Mutating a nanobody against a Sporomusa HNH endonuclease motif protein

The site on this target, an HNH endonuclease signature motif containing protein from Sporomusa, posed a problem of mixed chemistry. Aromatic rings, which generally prefer to be covered, lay among charged and polar groups, which are costly to bury without a partner. The effects described here were not measured: they came from structures predicted by computer and scored where the two proteins meet.

Target sequence: MMVTPIPKTPRVSDRKTFERCKSETCEVDGSPTYGIGPHHIITRGASGPDIPENLIQLCWTCHYVKIPAGKYSQDFLFGVVGRRLRKSGEECRKAVRRAMGYAVT

Starting nanobody: QVQLQESGGGLVQAGGSLRLSCAASGTTFSSYDYGWYRQAPGKERELVAGITSSGGTNYADSVKSRFTISRDNAKNTVYLQMNSLKPEDTAVYYCAAHDSDDADKSYWGQGTQVTVSS

Co-folded model of the target and the binder:
């Protein structure tokens, strides 16, 4: 039984959106970011798109230490982004899945 | 793929200086962010200093004003100048290369020992 087709579209790449999602403060803990780029919640390796719903600005420690250590779930990160975008974390995840070419229910 | 080789560690008296080097092999050196981390026995690994691909720097409070991180894109090398060293700076120092676009893509060196004697 097939539930969801494998995405067929190229990864959505949008440098302008990526740069617009940079900020000087971490969206998780408020620490300075010192100009590092935002984190892809669905990673680029998993074809995560360059859309605001998938991009979260983190400080150095959150981005390079806590994310790889598994300290934050995707649901948590989408929730944080949702507050900035005035939508739920679930709405953010749906937008990301839509941009990846998945059917959204 | 990035490979990192640290050098410059050793034994130094308190108040002295050392310069650590981290040589990166790979054609994408300029696109990575680099960090120096340290770990003393029985302690967690901590960030010491970071430098972004655009040259922005950050430092742990414990080393601010004493340590300077820099990068030389022509030599594919990141440096940590450590001045006014204290016994509390004794640790294994690690260089890391971080892909700013994908936090899961980080590469680590093997580490270099720094020992500061009083």
């Amino acid at each position: 039984m097939m539930v969801t087709p494998i995405p067929k579209t190229p990864r959505v790449s949008d440098r302008k959106t990526f740069e617009r999602c940079k900020s000087e403060t971490c969206e998780v803990d408020g620490s300075p970011t010192y100009g590092i780029g935002p984190h892809h919640i669905i990673t680029r390796g998993a074809s995560g798109p360059d859309i605001p719903e998938n991009l979260i600005q983190l400080c150095w420690t959150c981005h390079y230490v806590k994310i790889p250590a598994g300290k934050y779930s995707q649901d948590f990160l989408f929730g944080v982004v949702g507050r900035r975008l005035r939508k739920s974390g679930e709405e953010c995840r749906k937008a990301v899945r839509r941009a990846m070419g998945y059917a959204v229910t | 793929q990035v490979q990192l080789q640290e050098s410059g560690g050793g034994l130094v008296q308190a108040g002295g200086s050392l310069r650590l080097s981290c040589a990166a092999s790979g054609t994408t050196f300029s696109s990575y962010d680099y960090g120096w981390y340290r770990q003393a026995p029985g302690k967690e690994r901590e960030l010491v200093a970071g430098i972004t691909s655009s040259g922005g720097t950050n430092y742990a409070d414990s080393v601010k004003s004493r340590f300077t991180i820099s990068r030389d894109n022509a030599k594919n090398t990141v440096y940590l100048q450590m001045n006014s060293l204290k016994p509390e700076d004794t640790a294994v120092y690690y260089c890391a290369a971080h892909d700013s676009d994908d936090a899961d893509k980080s590469y680590w060196g093997q580490g270099t020992q720094v020992t500061v004697s009083s």

Residues were numbered sequentially along each chain, not by an antibody scheme. At the start, the binder's Asp33, Leu47 and His98 gathered around target Trp60, its Tyr37 rested on target Val65, and its Asn58 lay against target Tyr34. Each mutant was built from and compared with the template, the best design up to that point.

The first mutant combined G35Y in CDR1 with T52I in CDR2. Both original residues grazed target Trp60, and Thr52 also brushed target Tyr34, Gly35 and Ile36. The pair was predicted to be very harmful. No reliable binding pose emerged, so crowding was only a guess, and neither mutation could be blamed alone.

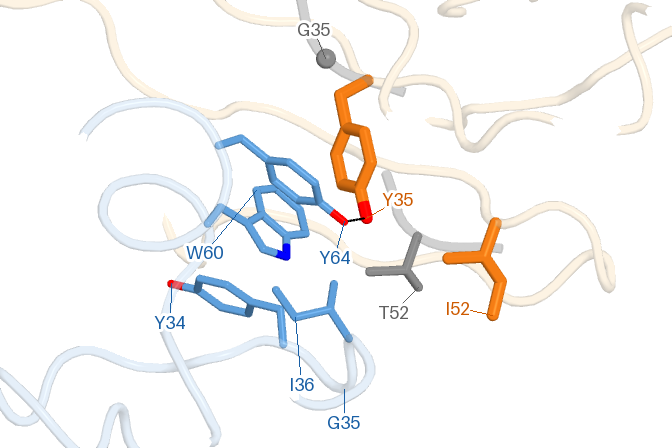
G35Y and T52I near target Tyr34, Trp60 and Tyr64, with old side chains in gray, new ones in orange and target residues in blue. Only one of the repeated predictions is pictured each time, with dashes for its possible hydrogen bonds; only those that persist from model to model count as bonds in the text.

H98L replaced a CDR3 histidine that lay against target Trp60 and Tyr64. It was expected to hurt badly. Leucine kept Tyr64 but lost Trp60, suggesting that the flat imidazole fitted this aromatic pair better than a branched aliphatic group.

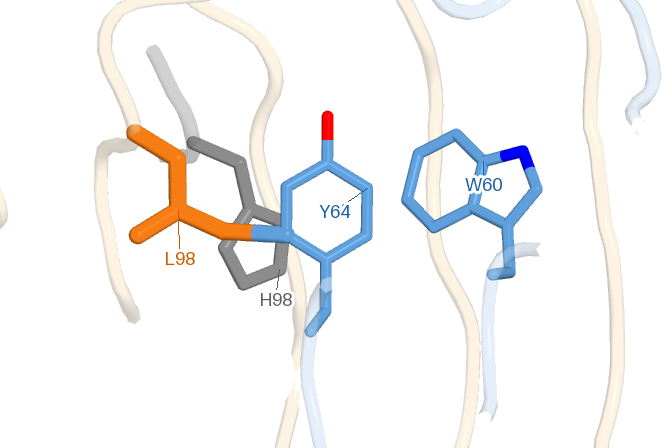
H98L with target Trp60 and Tyr64.

S100Y enlarged a CDR3 serine that only skimmed target Gly37, Pro38, His63 and Tyr64. The mutation was predicted to be harmless but no real gain, and was not kept. Tyrosine packed against target Phe18, Ile36, Gly37 and His63, and hydrogen-bonded to His63 and the backbone of Gly37 and Pro38. Why these contacts earned nothing was unclear.

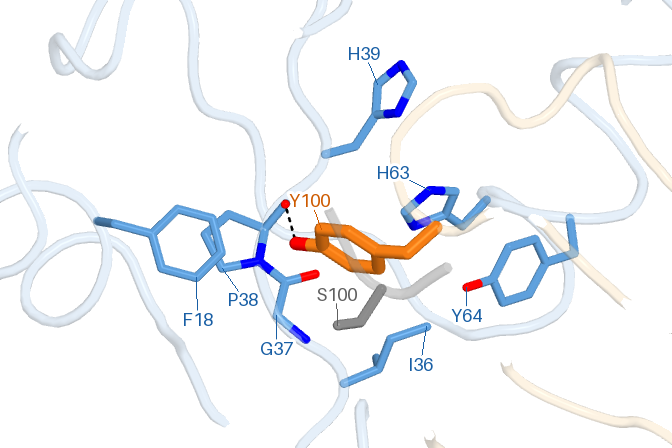
S100Y among target Phe18, Ile36, Gly37, Pro38 and His63.

D101Y and D102N came together in CDR3. Asp101 had formed a salt bridge with target Arg44 and a backbone hydrogen bond with target His40, while Asp102 lightly touched target Thr43, Arg44 and Gly45. This mutant was superior by the score and became the template. Tyr101 kept the backbone bond, packed against target Arg15, Phe18, His40, Arg44 and Asp50, and hydrogen-bonded to the last two. Asn102 settled against Arg44. Broad contact from the ring may have outweighed the lost salt bridge, although the mutations shared the credit.

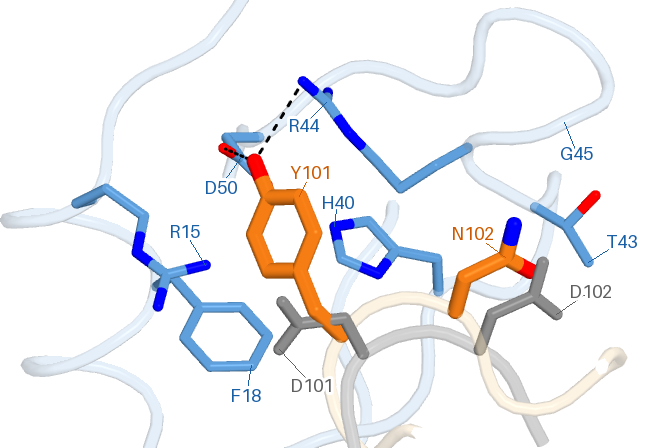
D101Y and D102N with target Arg15, Phe18, His40, Arg44 and Asp50.

G56R added a long, positive side chain in CDR2, where glycine had scarcely reached target Tyr34. It was expected to help and was carried forward. Arginine lay against Tyr34 and formed a salt bridge with target Glu24. This apparently outweighed losses elsewhere, including hydrogen bonds from binder Asp33 to target Tyr64 and from binder Tyr37 to target Trp60.

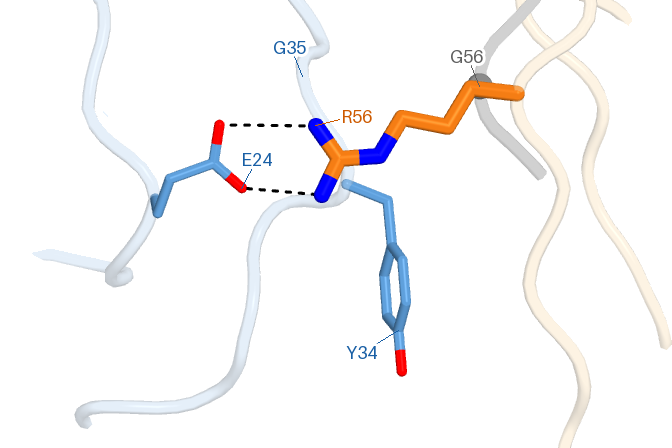
G56R with target Glu24 and Tyr34.

G50M changed another CDR2 glycine, at the edge of target Trp60. The mutant was neither superior nor inferior by the score, so the template stood. Methionine packed against target Tyr34 and Trp60, and the Asp33 and Tyr37 hydrogen bonds returned, but binder Tyr37 left target Val65. Gains and losses may have cancelled.

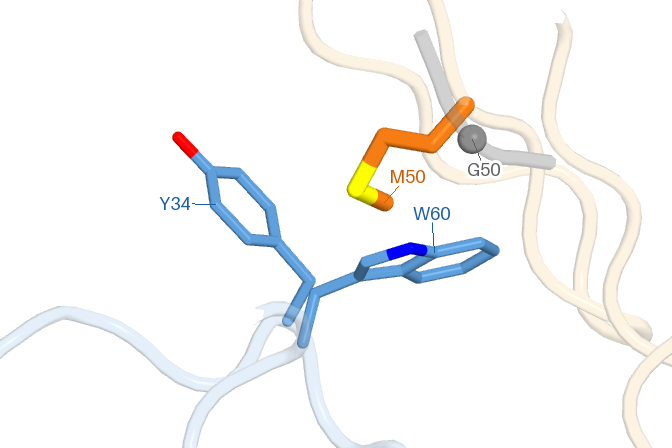
G50M with target Tyr34 and Trp60.

Y101H put a smaller ring in place of the tyrosine spanning target Arg15, Phe18, His40, Arg44 and Asp50. The prediction was that it would be harmful. Histidine held only Phe18 and Arg44, and its shorter reach probably cost more than the restored Asp33 and Tyr37 hydrogen bonds repaid.

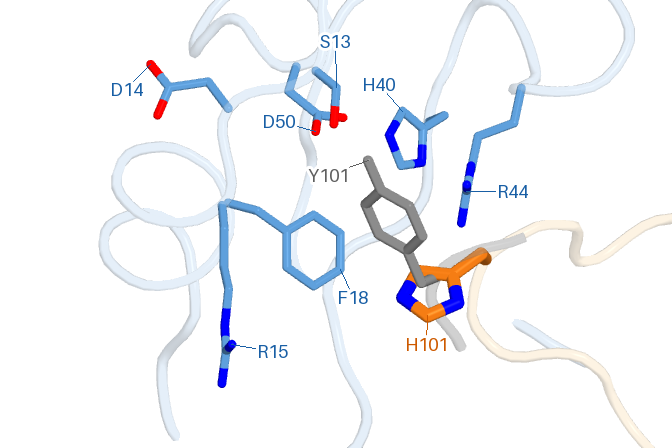
Y101H with target Arg15, Phe18, His40, Arg44 and Asp50.

G50S returned to the glycine bordering target Trp60. This mutant proved inferior by the score. Serine packed against the tryptophan, where a hydroxyl was perhaps a poorer neighbor than methionine's nonpolar chain or no side chain at all.

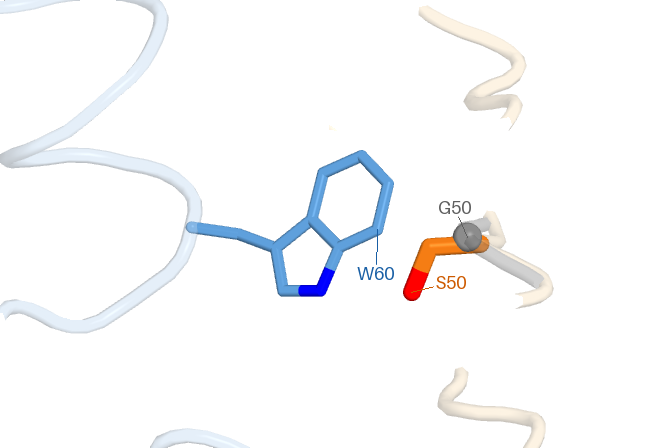
G50S beside target Trp60.

The next mutant paired Y101H, at the tyrosine reaching from target Arg15 to Asp50, with S106T, at a CDR3 serine just touching target Tyr64. Together they were expected to hurt. Histidine again held only target Phe18 and Arg44, and threonine stayed marginal to Tyr64, so the smaller ring could have accounted for the result.

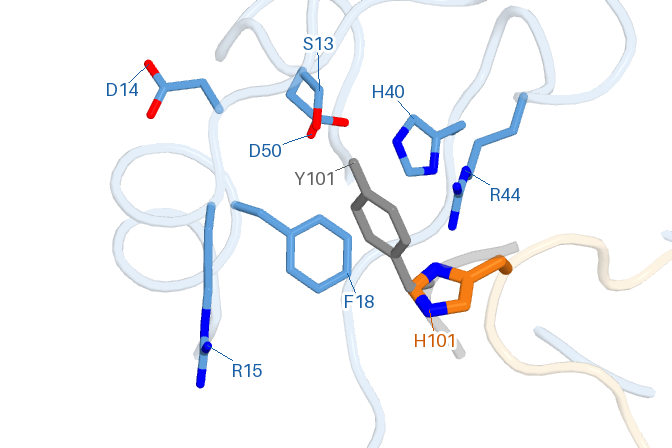
Y101H with target Arg15, Phe18, Arg44 and Asp50.

N58D placed a negative charge at the CDR2 asparagine lying on target Tyr34. It was predicted to be harmful. Aspartate touched both Tyr34 and target Trp60, but shielding a carboxylate from water without a countercharge was likely costly.

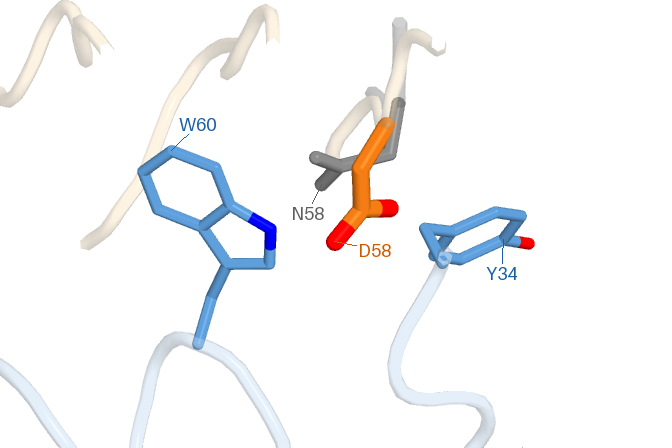
N58D with target Tyr34 and Trp60.

K105Y exchanged a CDR3 lysine that had no lasting contact with the target. By the score the mutant was superior, and it became the template. Tyrosine made no lasting contact either, but binder Glu44 gained a salt bridge with target Lys71, and binder Asp104 packed against target Arg44. Binder Tyr101 gained a hydrogen bond to target Ser13 while losing one to Arg44 and its packing on target His40. The benefit seemed indirect, perhaps a shift in how the loop sat.

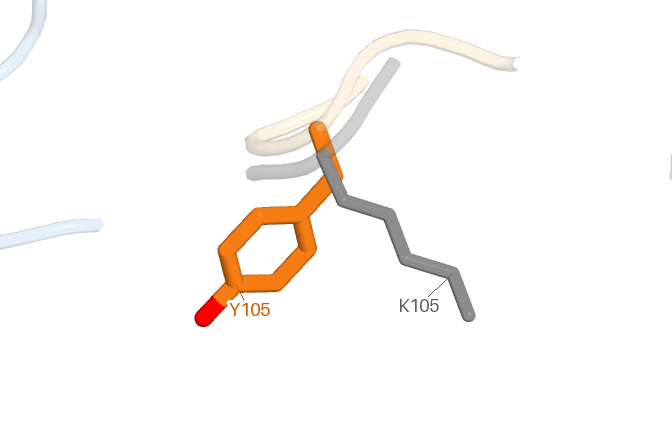
K105Y, with no target residue near enough to be drawn.

G35S in CDR1 and I51Q in CDR2 altered residues that were both in faint contact with target Trp60. The combination was expected to hurt severely. Serine pressed on Trp60, glutamine stayed peripheral, and the salt bridge to target Lys71 disappeared. Position 51 usually faces a nanobody's core, so glutamine may have disturbed the fold, but the two effects were not separated.

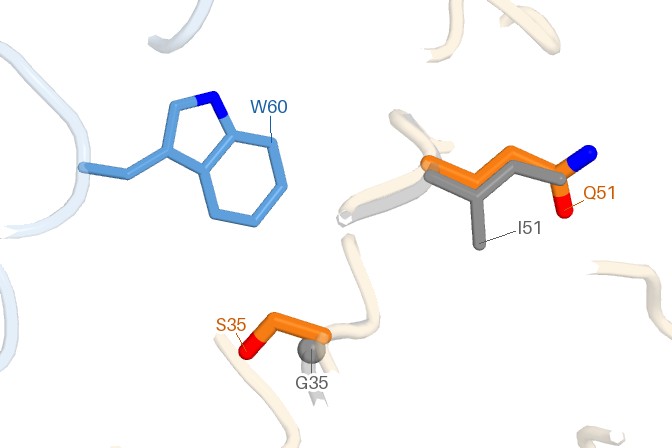
G35S and I51Q near target Trp60.

N102D restored the original aspartate, where asparagine now only brushed target Arg44. The reversal was inferior by the score. Aspartate packed against Arg44 without forming a salt bridge, while binder Asp104 lost its packing there. The two acids may have competed for the same arginine.

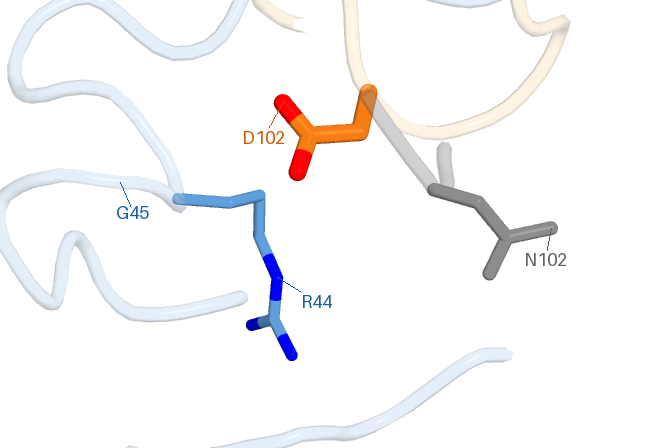
N102D with target Arg44 and Gly45.

S106L enlarged the serine on the fringe of target Tyr64. It was predicted to be harmful. Leucine did pack against the ring, so the contacts left the loss unexplained.

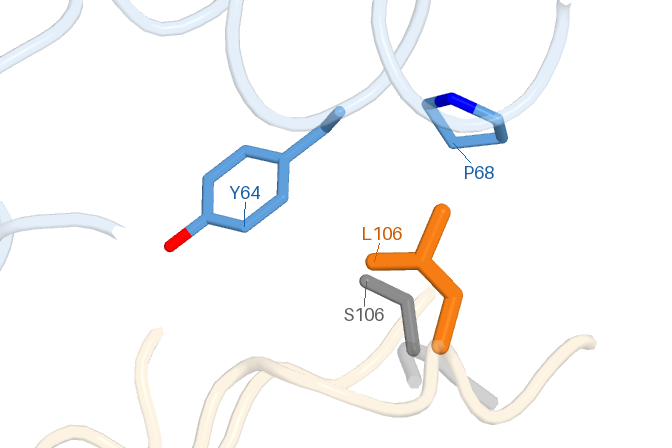
S106L with target Tyr64 and Pro68.

R56G and Y101D together restored two starting residues. Arg56 had engaged target Glu24 and Tyr34, and Tyr101 had engaged target Ser13, Arg15, Phe18 and Arg44. The mutant was far inferior by the score. Glycine made no stable contact, and aspartate retained only a backbone hydrogen bond to Arg44. Stripping both patches at once plausibly explained the size of the drop.

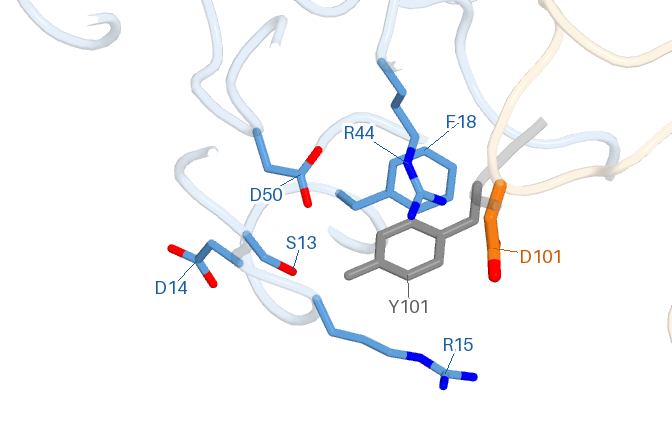
Y101D with target Ser13, Arg15, Phe18 and Arg44.

N58W introduced a bulky ring where asparagine, in this template, touched target Tyr34 and Trp60. The mutation was expected to hurt greatly. Tryptophan kept only Tyr34, and although new hydrogen bonds formed nearby, binder Tyr101 lost target Ser13 and binder Asp104 stopped packing on target Arg44. Such distant changes suggested that the bulk had shifted the whole nanobody.

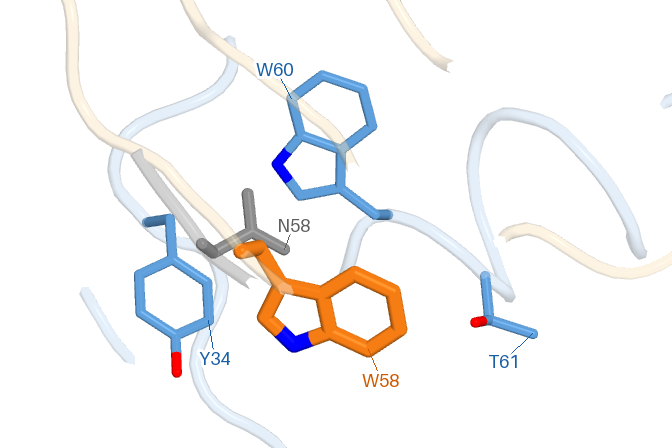
N58W with target Tyr34, Trp60 and Thr61.

R56Y swapped out the arginine that paired with target Glu24 and leaned on target Tyr34. A harmful effect was predicted. Tyrosine held neither residue, which suggested that this position needed arginine's charge and flexible reach more than bulk.

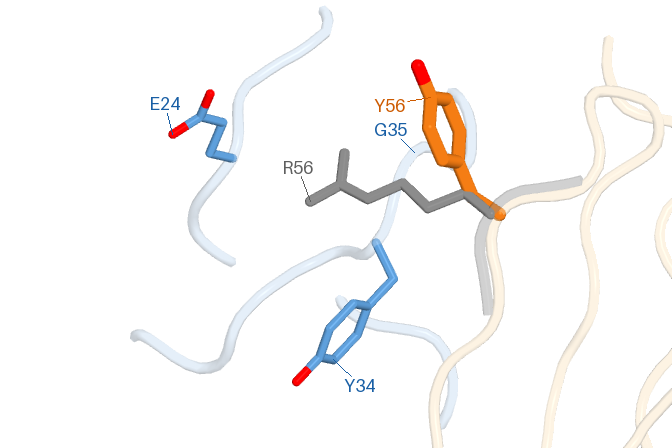
R56Y with target Glu24 and Tyr34.

S106T was then made alone, at the serine skirting target Tyr64. It was expected to hurt. Threonine had no lasting target contact, and although the Asp33 and Tyr37 hydrogen bonds returned, binder Glu44 lost target Lys71 and binder Asp104 lost target Arg44. As with leucine, a larger, branched side chain may have suited the loop less well.

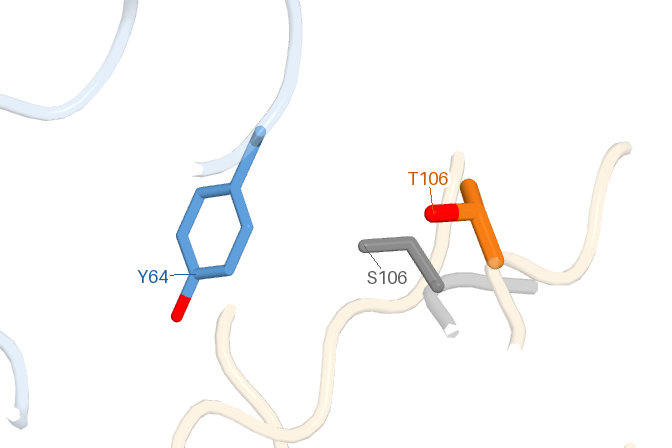
S106T near target Tyr64.

Y101L made an aliphatic residue of the tyrosine that packed on target Arg15 and Phe18 and hydrogen-bonded to target Ser13 and Arg44. The score ranked this mutant as inferior. Leucine only grazed Arg15, Phe18 and Arg44, while binder Asp104 moved toward target His39 and His40. Hydrophobicity alone seemed a poor substitute for a long, flat ring with a hydroxyl.

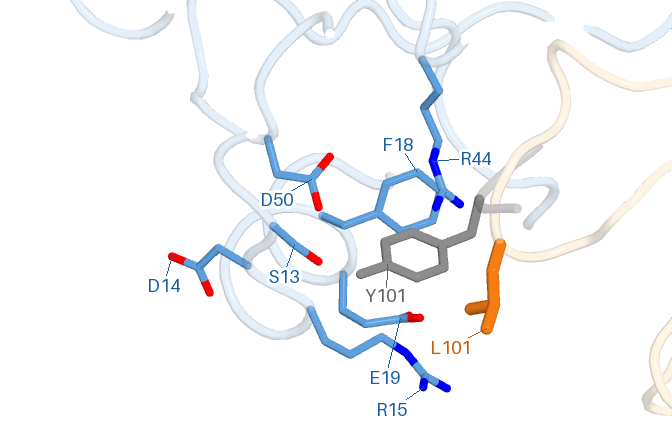
Y101L with target Ser13, Arg15, Phe18 and Arg44.

The best design overall carried G56R, D101Y, D102N and K105Y. It was far superior to the start by the score, and its interface was predicted with confidence.

Final nanobody: QVQLQESGGGLVQAGGSLRLSCAASGTTFSSYDYGWYRQAPGKERELVAGITSSGRTNYADSVKSRFTISRDNAKNTVYLQMNSLKPEDTAVYYCAAHDSYNADYSYWGQGTQVTVSS

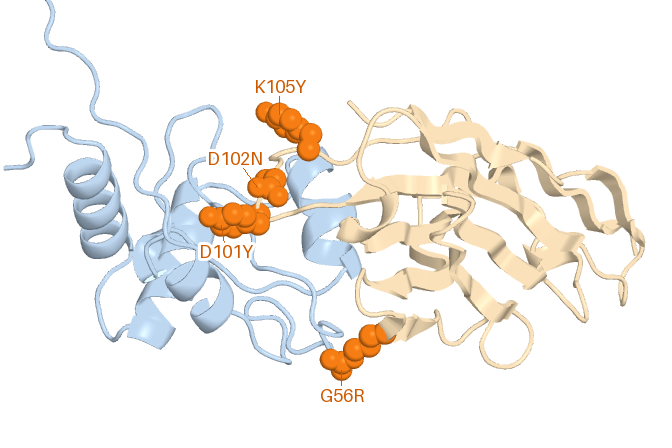
The final complex, with the target in pale blue, the binder in pale orange and the side chains that differ from the start as orange spheres.

The predictions favored a binder that covered target Trp60 and Tyr64 with histidine at 98, alongside binder Asp33 and Leu47, and kept a compact, neutral asparagine at 58 against target Tyr34 and Trp60. They favored arginine at 56 to reach target Glu24, and tyrosine at 101 to pack on target Arg15 and Phe18 and hydrogen-bond to target Ser13. Near target Arg44 they preferred neutral asparagine at 102, leaving binder Asp104 to make the contact. Tyrosine at 105 appeared to help indirectly, and in the framework binder Tyr37 and Glu44 met target Val65 and Lys71.

The predictions disfavored leucine at 98, smaller side chains at 101, tyrosine at 56, an acid or a bulky ring at 58, serine at 50, and threonine or leucine at 106. Both double mutants that replaced binder Gly35 fared badly, though its own share was unknown. Added contact was not enough by itself, since tyrosine at 100 and methionine at 50 touched more of the target with no predicted gain.